The surface this binder covers is a largely hydrophobic patch of strands and loops, including the end of the chain, with charged side chains at one edge. It belongs to an SH3 domain-containing protein from Nocardia, possibly shown here as a single domain.

Target sequence: MFTVVLIGTGVTVGAAGAHAQPAADPHQFSDHTAEFVPLGAPNALAARDTGKQLVLSPHGTRRSIVCRGDGITVPRYDCSQEDGLGWAPLHRTDTPVGEVWIYFP

Our helical, 94-residue minibinder starts as: SAFLRMMRRYLGLLRHFDEVAERLLRMLREGGASEEEIAEVRAELKEALIDVVDEMYANGIPYPLEKLERFRRAGAFTEADVEELERRFRRRAQ

Computed backbone of the complex, before any changes:
Amino acid sequence: MFTVVLIGTGVTVGAAGAHAQPAADPHQFSDHTAEFVPLGAPNALAARDTGKQLVLSPHGTRRSIVCRGDGITVPRYDCSQEDGLGWAPLHRTDTPVGEVWIYFP
Amino acid sequence: SAFLRMMRRYLGLLRHFDEVAERLLRMLREGGASEEEIAEVRAELKEALIDVVDEMYANGIPYPLEKLERFRRAGAFTEADVEELERRFRRRAQ
Repeated sequence: MFTVVLIGTGVTVGAAGAHAQPAADPHQFSDHTAEFVPLGAPNALAARDTGKQLVLSPHGTRRSIVCRGDGITVPRYDCSQEDGLGWAPLHRTDTPVGEVWIYFP
Repeated sequence: SAFLRMMRRYLGLLRHFDEVAERLLRMLREGGASEEEIAEVRAELKEALIDVVDEMYANGIPYPLEKLERFRRAGAFTEADVEELERRFRRRAQ
């Protein structure tokens, strides 16, 4: 899949190839790792309440997570996490603790 | 609660899977392991994935079979491994 890079002077950084900064094209892949918290972390639910996304993964947030959607004007979708085999999908799943992105190998 | 126990179990299965996968991929990249040693670790990886997928199905989450191709491309599973797992997981889905 070809990811459209930033128009203008910006530098494109992409996990599945080149992708734009969120403000330029919210449908390009961008790094969302900082927006996730591991579900097992002691502060996970508090962080969720501030807007963080829950992830259930053997890698926690120590491996890059990319998504389309900027989480502002376009909700996140097509999220994946880097592993030793490439990029593994994270599936958005409704659970008793809210929405959790679950790693599938 | 039941949900928390399920999540801890699933995460444990994922961690074990990841450890075996890392070990296998290291063996393949570095060389020096015998074909028998590699086959043994591939078998361990298959069992680890089966355990993960069984837990997914037990919780109503089907495994997308097309994801097995990543393993074949990486050399973690042979074509025969992928065919075997596809047959097993199709039966589990029914």

Every structure and outcome here is a model prediction, and experiments might tell a different story. Each trial makes substitutions in the current lead, the best binder so far, and is judged against it.

## Trial 1: position 61

We begin with p.Ile61Val, in a binder loop where isoleucine rests on the target's Phe104. The variant comes out far behind in the prediction. It has no reliable placement on the target, so contacts cannot explain why one methyl group matters here.

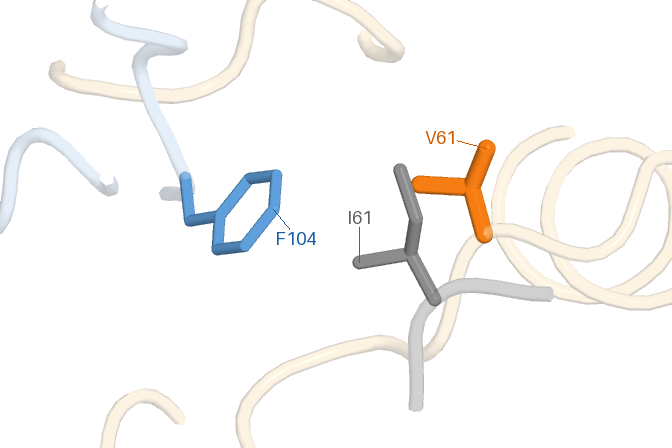
p.Ile61Val overlaid on the lead's pose beside target Phe104, with old side chains gray, new ones orange and target residues blue. Each close-up shows one of several predicted models, with close polar atoms joined by dashes; the text goes by what most predictions agree on, which may be fewer bonds.

## Trial 2: position 67

Next is p.Lys67Glu, in helix 3, where lysine lies against the target's Pro89. The prediction puts it far behind. Again no trustworthy pose emerges, so we can only suspect that an acid is unwelcome here.

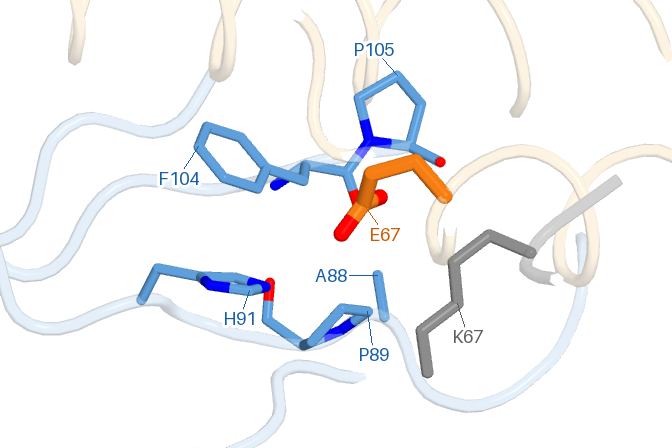
p.Lys67Glu overlaid on the lead's pose near target Pro89, Phe104 and Pro105.

## Trial 3: positions 3, 63 and 70

Now we combine p.Phe3Glu, p.Tyr63Phe and p.Arg70Gln. Phe3 covers the target's Thr95, Pro96 and Val97, and Tyr63 hydrogen-bonds to the backbone of its Pro105. Arg70 makes a salt bridge with target Asp83 and leans on Leu85 and Ala88.

This comes out far behind in the prediction. The binder shifts, Glu3 only grazes target Pro96, and the other new residues find no lasting contact. Losing hydrophobic cover and polar anchors together probably costs too much, though we cannot apportion blame.

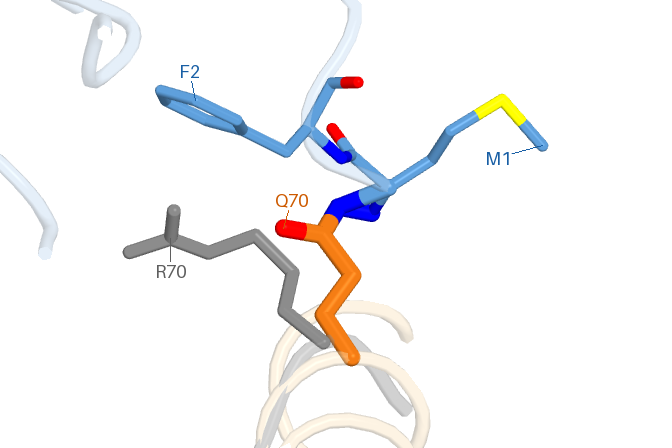
p.Arg70Gln near target Met1 and Phe2, with the old binder overlaid on the new pose.

## Trial 4: position 21

With p.Ala21Lys, we change a helix 1 alanine that has no regular contact with the target. The variant comes out ahead in the prediction and becomes the current lead. Lysine hydrogen-bonds to the backbone of target Asp83 and lies along Leu85. Its length and charged tip plausibly engage a loop that alanine cannot reach.

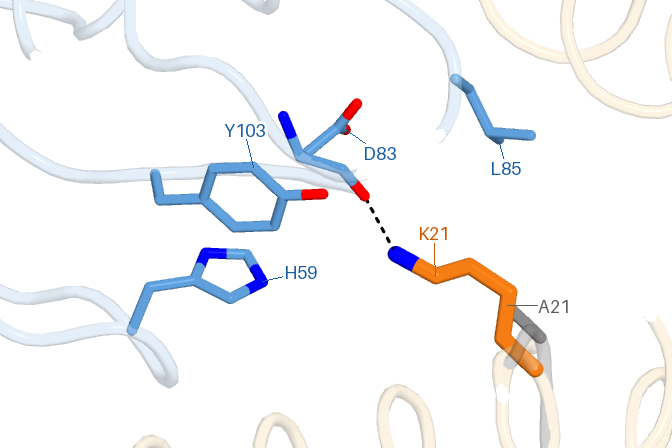
p.Ala21Lys with target His59, Asp83, Leu85 and Tyr103.

## Trial 5: position 29

Further along helix 1, p.Arg29Glu replaces an arginine that stays clear of the target. The two designs come out level in the prediction, and we keep the lead. Glutamate also stays clear, which probably explains the indifference to charge.

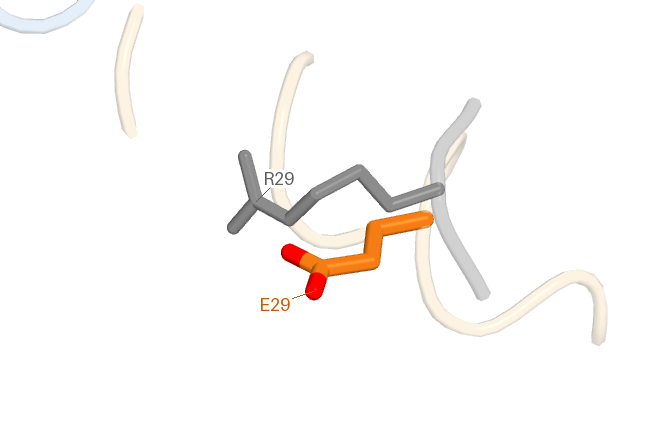
p.Arg29Glu, with no target residue close enough to draw.

## Trial 6: position 70

In p.Arg70Met, we replace the arginine that pairs with target Asp83 and touches Leu85. The prediction places it behind. Methionine still meets Leu85 but cannot form the salt bridge, suggesting that the charge matters.

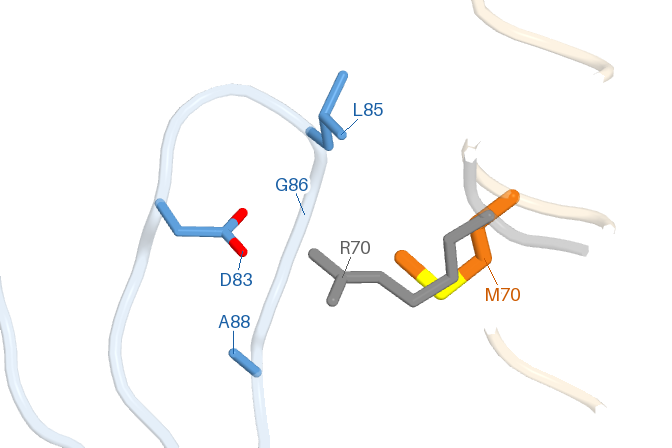
p.Arg70Met with target Asp83, Leu85 and Ala88.

## Trial 7: position 7

Here p.Met7Leu changes a helix 1 residue resting on the target's Leu39 and Leu56. It comes out about even in the prediction and is not retained. Leucine touches only Leu39, apparently enough hydrophobic contact for this spot.

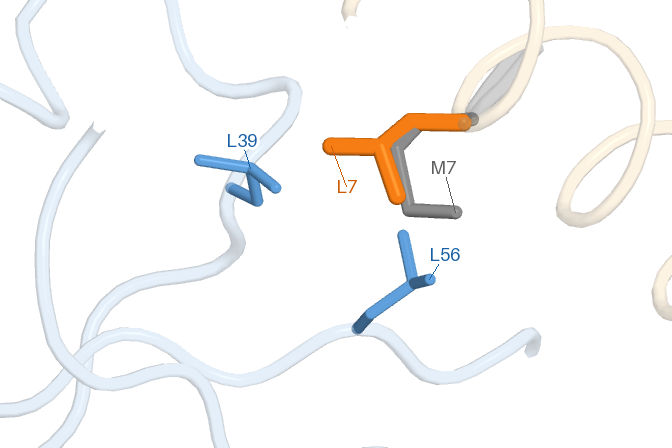
p.Met7Leu with target Leu39 and Leu56.

## Trial 8: positions 3, 7 and 21

We now try p.Phe3Tyr, p.Met7Glu and p.Lys21Gly. The old residues meet, respectively, the target's Thr95 to Val97, its Leu39 and Leu56, and its Asp83 and Leu85.

In the prediction, the combination falls far behind. No dependable pose remains. An acid facing leucines, a flexible glycine in a helix and the lost lysine bond are all plausible, inseparable causes.

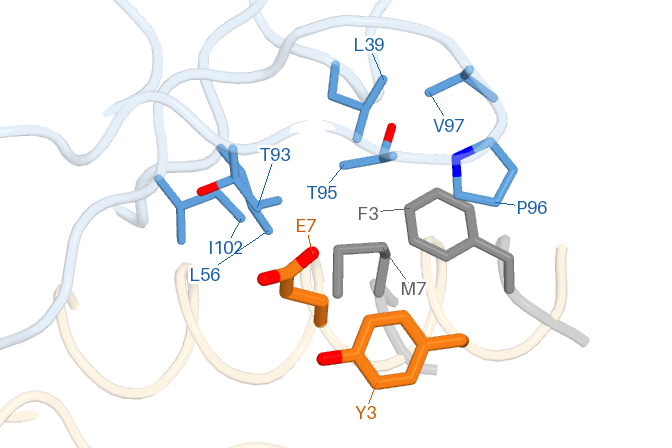
p.Phe3Tyr and p.Met7Glu overlaid on the lead's pose near target Leu39, Leu56 and Thr95 to Val97.

## Trial 9: position 61

We return to p.Ile61Val, now with Lys21 in the binder and isoleucine still against target Phe104. It comes out level in the prediction, and the lead stands. Valine keeps that contact. Perhaps Lys21 steadies the complex enough to tolerate what the starting design could not.

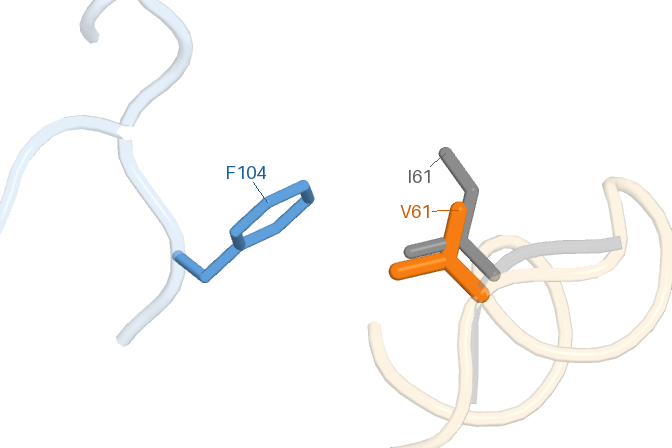
p.Ile61Val with target Phe104.

## Trial 10: position 14

In helix 1, p.Leu14Arg replaces a leucine nestled among the target's Pro58, Tyr103 and Pro105. It lands far behind in the prediction. Arginine hydrogen-bonds to the Tyr103 backbone but leaves Pro58, the pose shifts, and binder Tyr10 loses its own bond to that backbone. A long, charged side chain seems a poor fit among these rings.

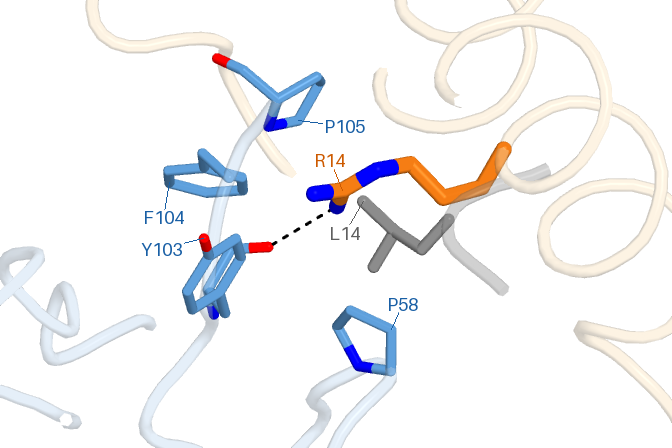
p.Leu14Arg with target Pro58, Tyr103, Phe104 and Pro105.

## Trial 11: position 14

At the same site, p.Leu14Met puts methionine in place of the leucine touching target Pro58, Tyr103 and Pro105. This comes out behind in the prediction. Those contacts survive, although binder Asp18 leaves target Pro58. Leucine's branched shape may therefore matter alongside its hydrophobicity.

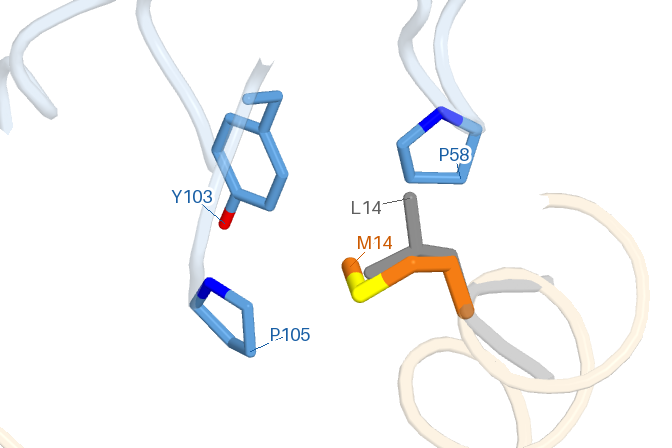
p.Leu14Met with target Pro58, Tyr103 and Pro105.

## Trial 12: positions 61, 64 and 88

Consider p.Ile61Val, p.Pro64Gln and p.Arg88Tyr together. Ile61 touches target Phe104, while Pro64 in the loop and Arg88 in helix 4 have no steady partner on the target.

The prediction leaves this variant far behind. The binder sits differently, with none of the new residues holding the target. Valine alone is tolerated in this lead, which points to the other substitutions or the combination.

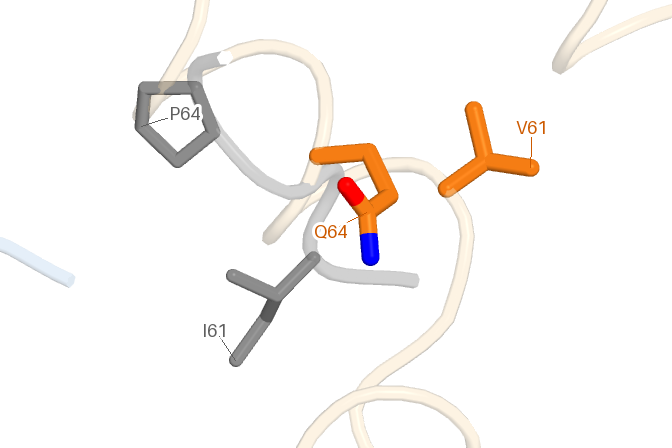
p.Ile61Val and p.Pro64Gln, with the old binder overlaid on the new pose and no target residue close enough to draw.

## Trial 13: positions 3, 67 and 74

Next come p.Phe3Tyr, p.Lys67Tyr and p.Ala74Asn. Phe3 covers target Thr95 to Val97, and Ala74 brushes target Leu85. In this lead, Lys67 lies against target Phe104 and Pro105 and hydrogen-bonds to the Phe104 backbone.

Together they come out behind in the prediction. Tyr3 and Asn74 keep their predecessors' contacts, while Tyr67 meets target Pro89 and Phe104 without the backbone bond. Binder Leu14 also leaves target Tyr103, but no single cause stands out.

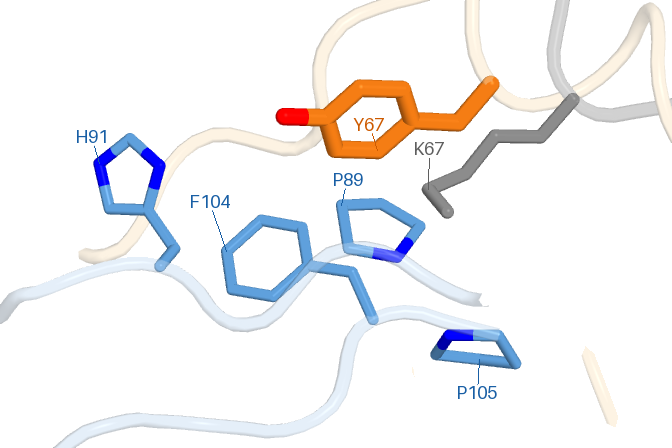
p.Lys67Tyr with target Pro89, His91, Phe104 and Pro105.

## Trial 14: positions 4, 22 and 71

This trial joins p.Leu4Arg, p.Glu22Ala and p.Phe71Asn. Leu4 skims target Val97, Glu22 forms a salt bridge with target Arg63, and Phe71, in helix 3, rests on target Leu85 and Pro105.

The result is far behind in the prediction. Arg4 and Ala22 make no lasting contact, Asn71 scarcely reaches target Pro105, and binder Lys21 loses its backbone bond. Giving up both aromatic packing and a salt bridge probably loosens this side.

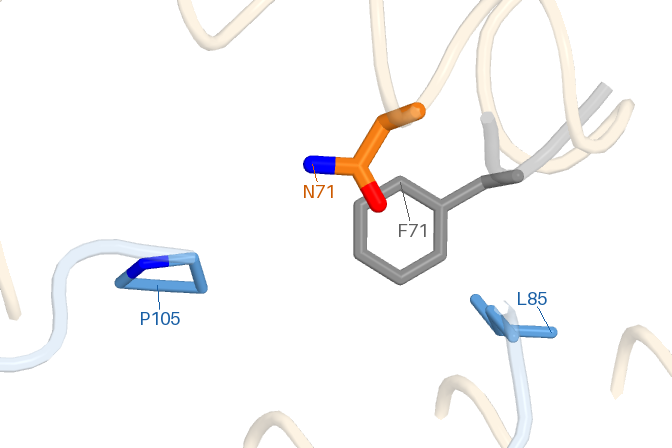
p.Phe71Asn with target Leu85 and Pro105.

## Trial 15: position 67

Now p.Lys67Tyr stands alone, replacing the lysine that touches target Phe104 and Pro105 and bonds to the Phe104 backbone. The prediction calls it about even, so the lead stays. Tyrosine lies against target Pro89, His91 and Phe104 and hydrogen-bonds to His91, apparently a fair exchange. Trial 13's setback thus seems to need at least one of its other substitutions.

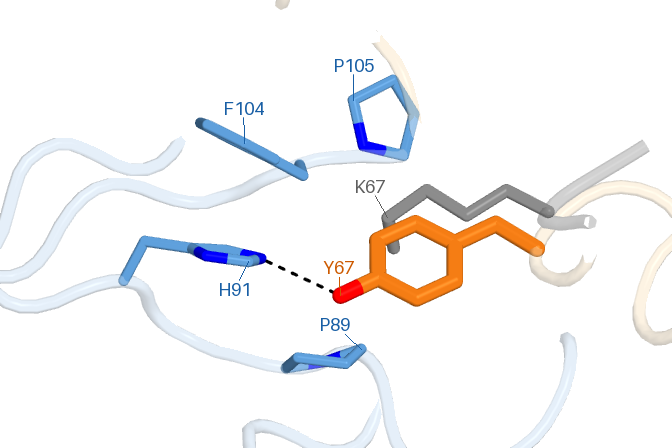
p.Lys67Tyr with target Pro89, His91, Phe104 and Pro105.

## Trial 16: positions 3, 7 and 14

Along helix 1 we make p.Phe3Leu, p.Met7Leu and p.Leu14Pro. The old residues cover, in order, the target's Thr95 to Val97, its Leu39 and Leu56, and its Pro58, Tyr103 and Pro105.

They come out behind in the prediction. On the target, Leu3 reaches only Val97 and Leu7 only Leu39. Pro14 keeps leucine's partners, but binder Tyr10 loses its backbone bond. Since Leu7 alone is tolerated, we might suspect the smaller residue at position 3 or a helix strained by proline.

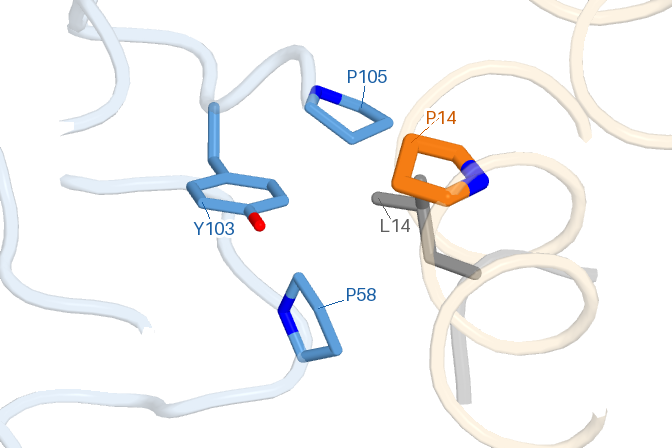
p.Leu14Pro with target Pro58, Tyr103 and Pro105.

## Trial 17: positions 33, 53 and 64

Here we combine p.Ala33Ser and p.Pro64Glu, both in loops, with p.Val53Ala in helix 2. None of the old residues steadily touches the target.

The variant comes out ahead in the prediction and becomes the current lead. Ser33 and Glu64 stay off the target, while Ala53 and its binder neighbor Val52 now meet target Phe104. A smaller side chain may let helix 2 settle closer, but no trial isolates that effect.

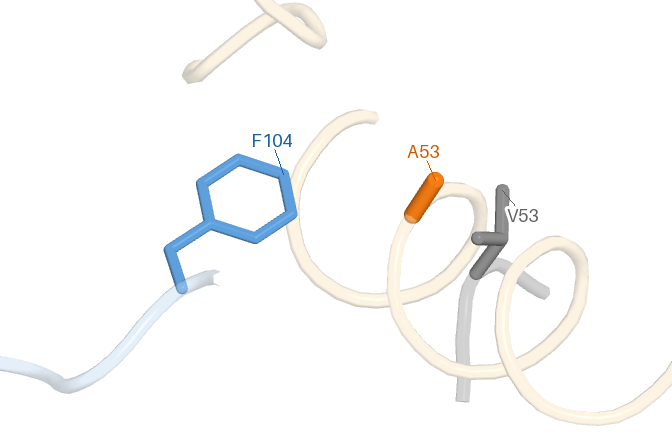
p.Val53Ala with target Phe104.

## What this target wants

That lead is the best design overall, far ahead of the start in the prediction. It carries p.Ala21Lys, p.Ala33Ser, p.Val53Ala and p.Pro64Glu.

Final sequence: SAFLRMMRRYLGLLRHFDEVKERLLRMLREGGSSEEEIAEVRAELKEALIDVADEMYANGIPYELEKLERFRRAGAFTEADVEELERRFRRRAQ

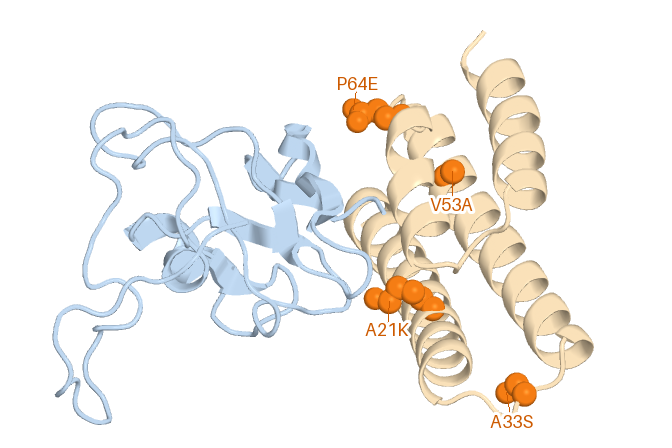
The final complex, with the target pale blue, the binder pale orange and side chains that differ from the start as orange spheres.

The predictions favor a hydrophobic helix 1 face. Binder Phe3 covers target Thr95 to Val97, Met7 and Leu11 meet target Leu56, and Tyr10 bonds to the target's Tyr103 backbone. Leucine suits position 14, against target Pro58, Tyr103 and Pro105.

Around the target's terminal Phe104 and Pro105, the modelled interface uses the binder's nonpolar Val52, Ala53, Met56, Ile61 and Phe71, with backbone hydrogen bonds from Tyr63 and Lys67. At the edge, the predictions favor long, positive side chains at binder positions 21 and 70, reaching target Asp83 and Leu85, while binder Glu22 pairs with target Arg63.

Leucine at binder position 7 and tyrosine at 67 appear acceptable, and valine at 61 depends on its background. The predictions argue against arginine or methionine at 14, an acid at 67 and losing the salt bridge at 70. Less certainly, since these changes come only in combinations, they discourage acids at 3 and 7 and a small polar residue at 71.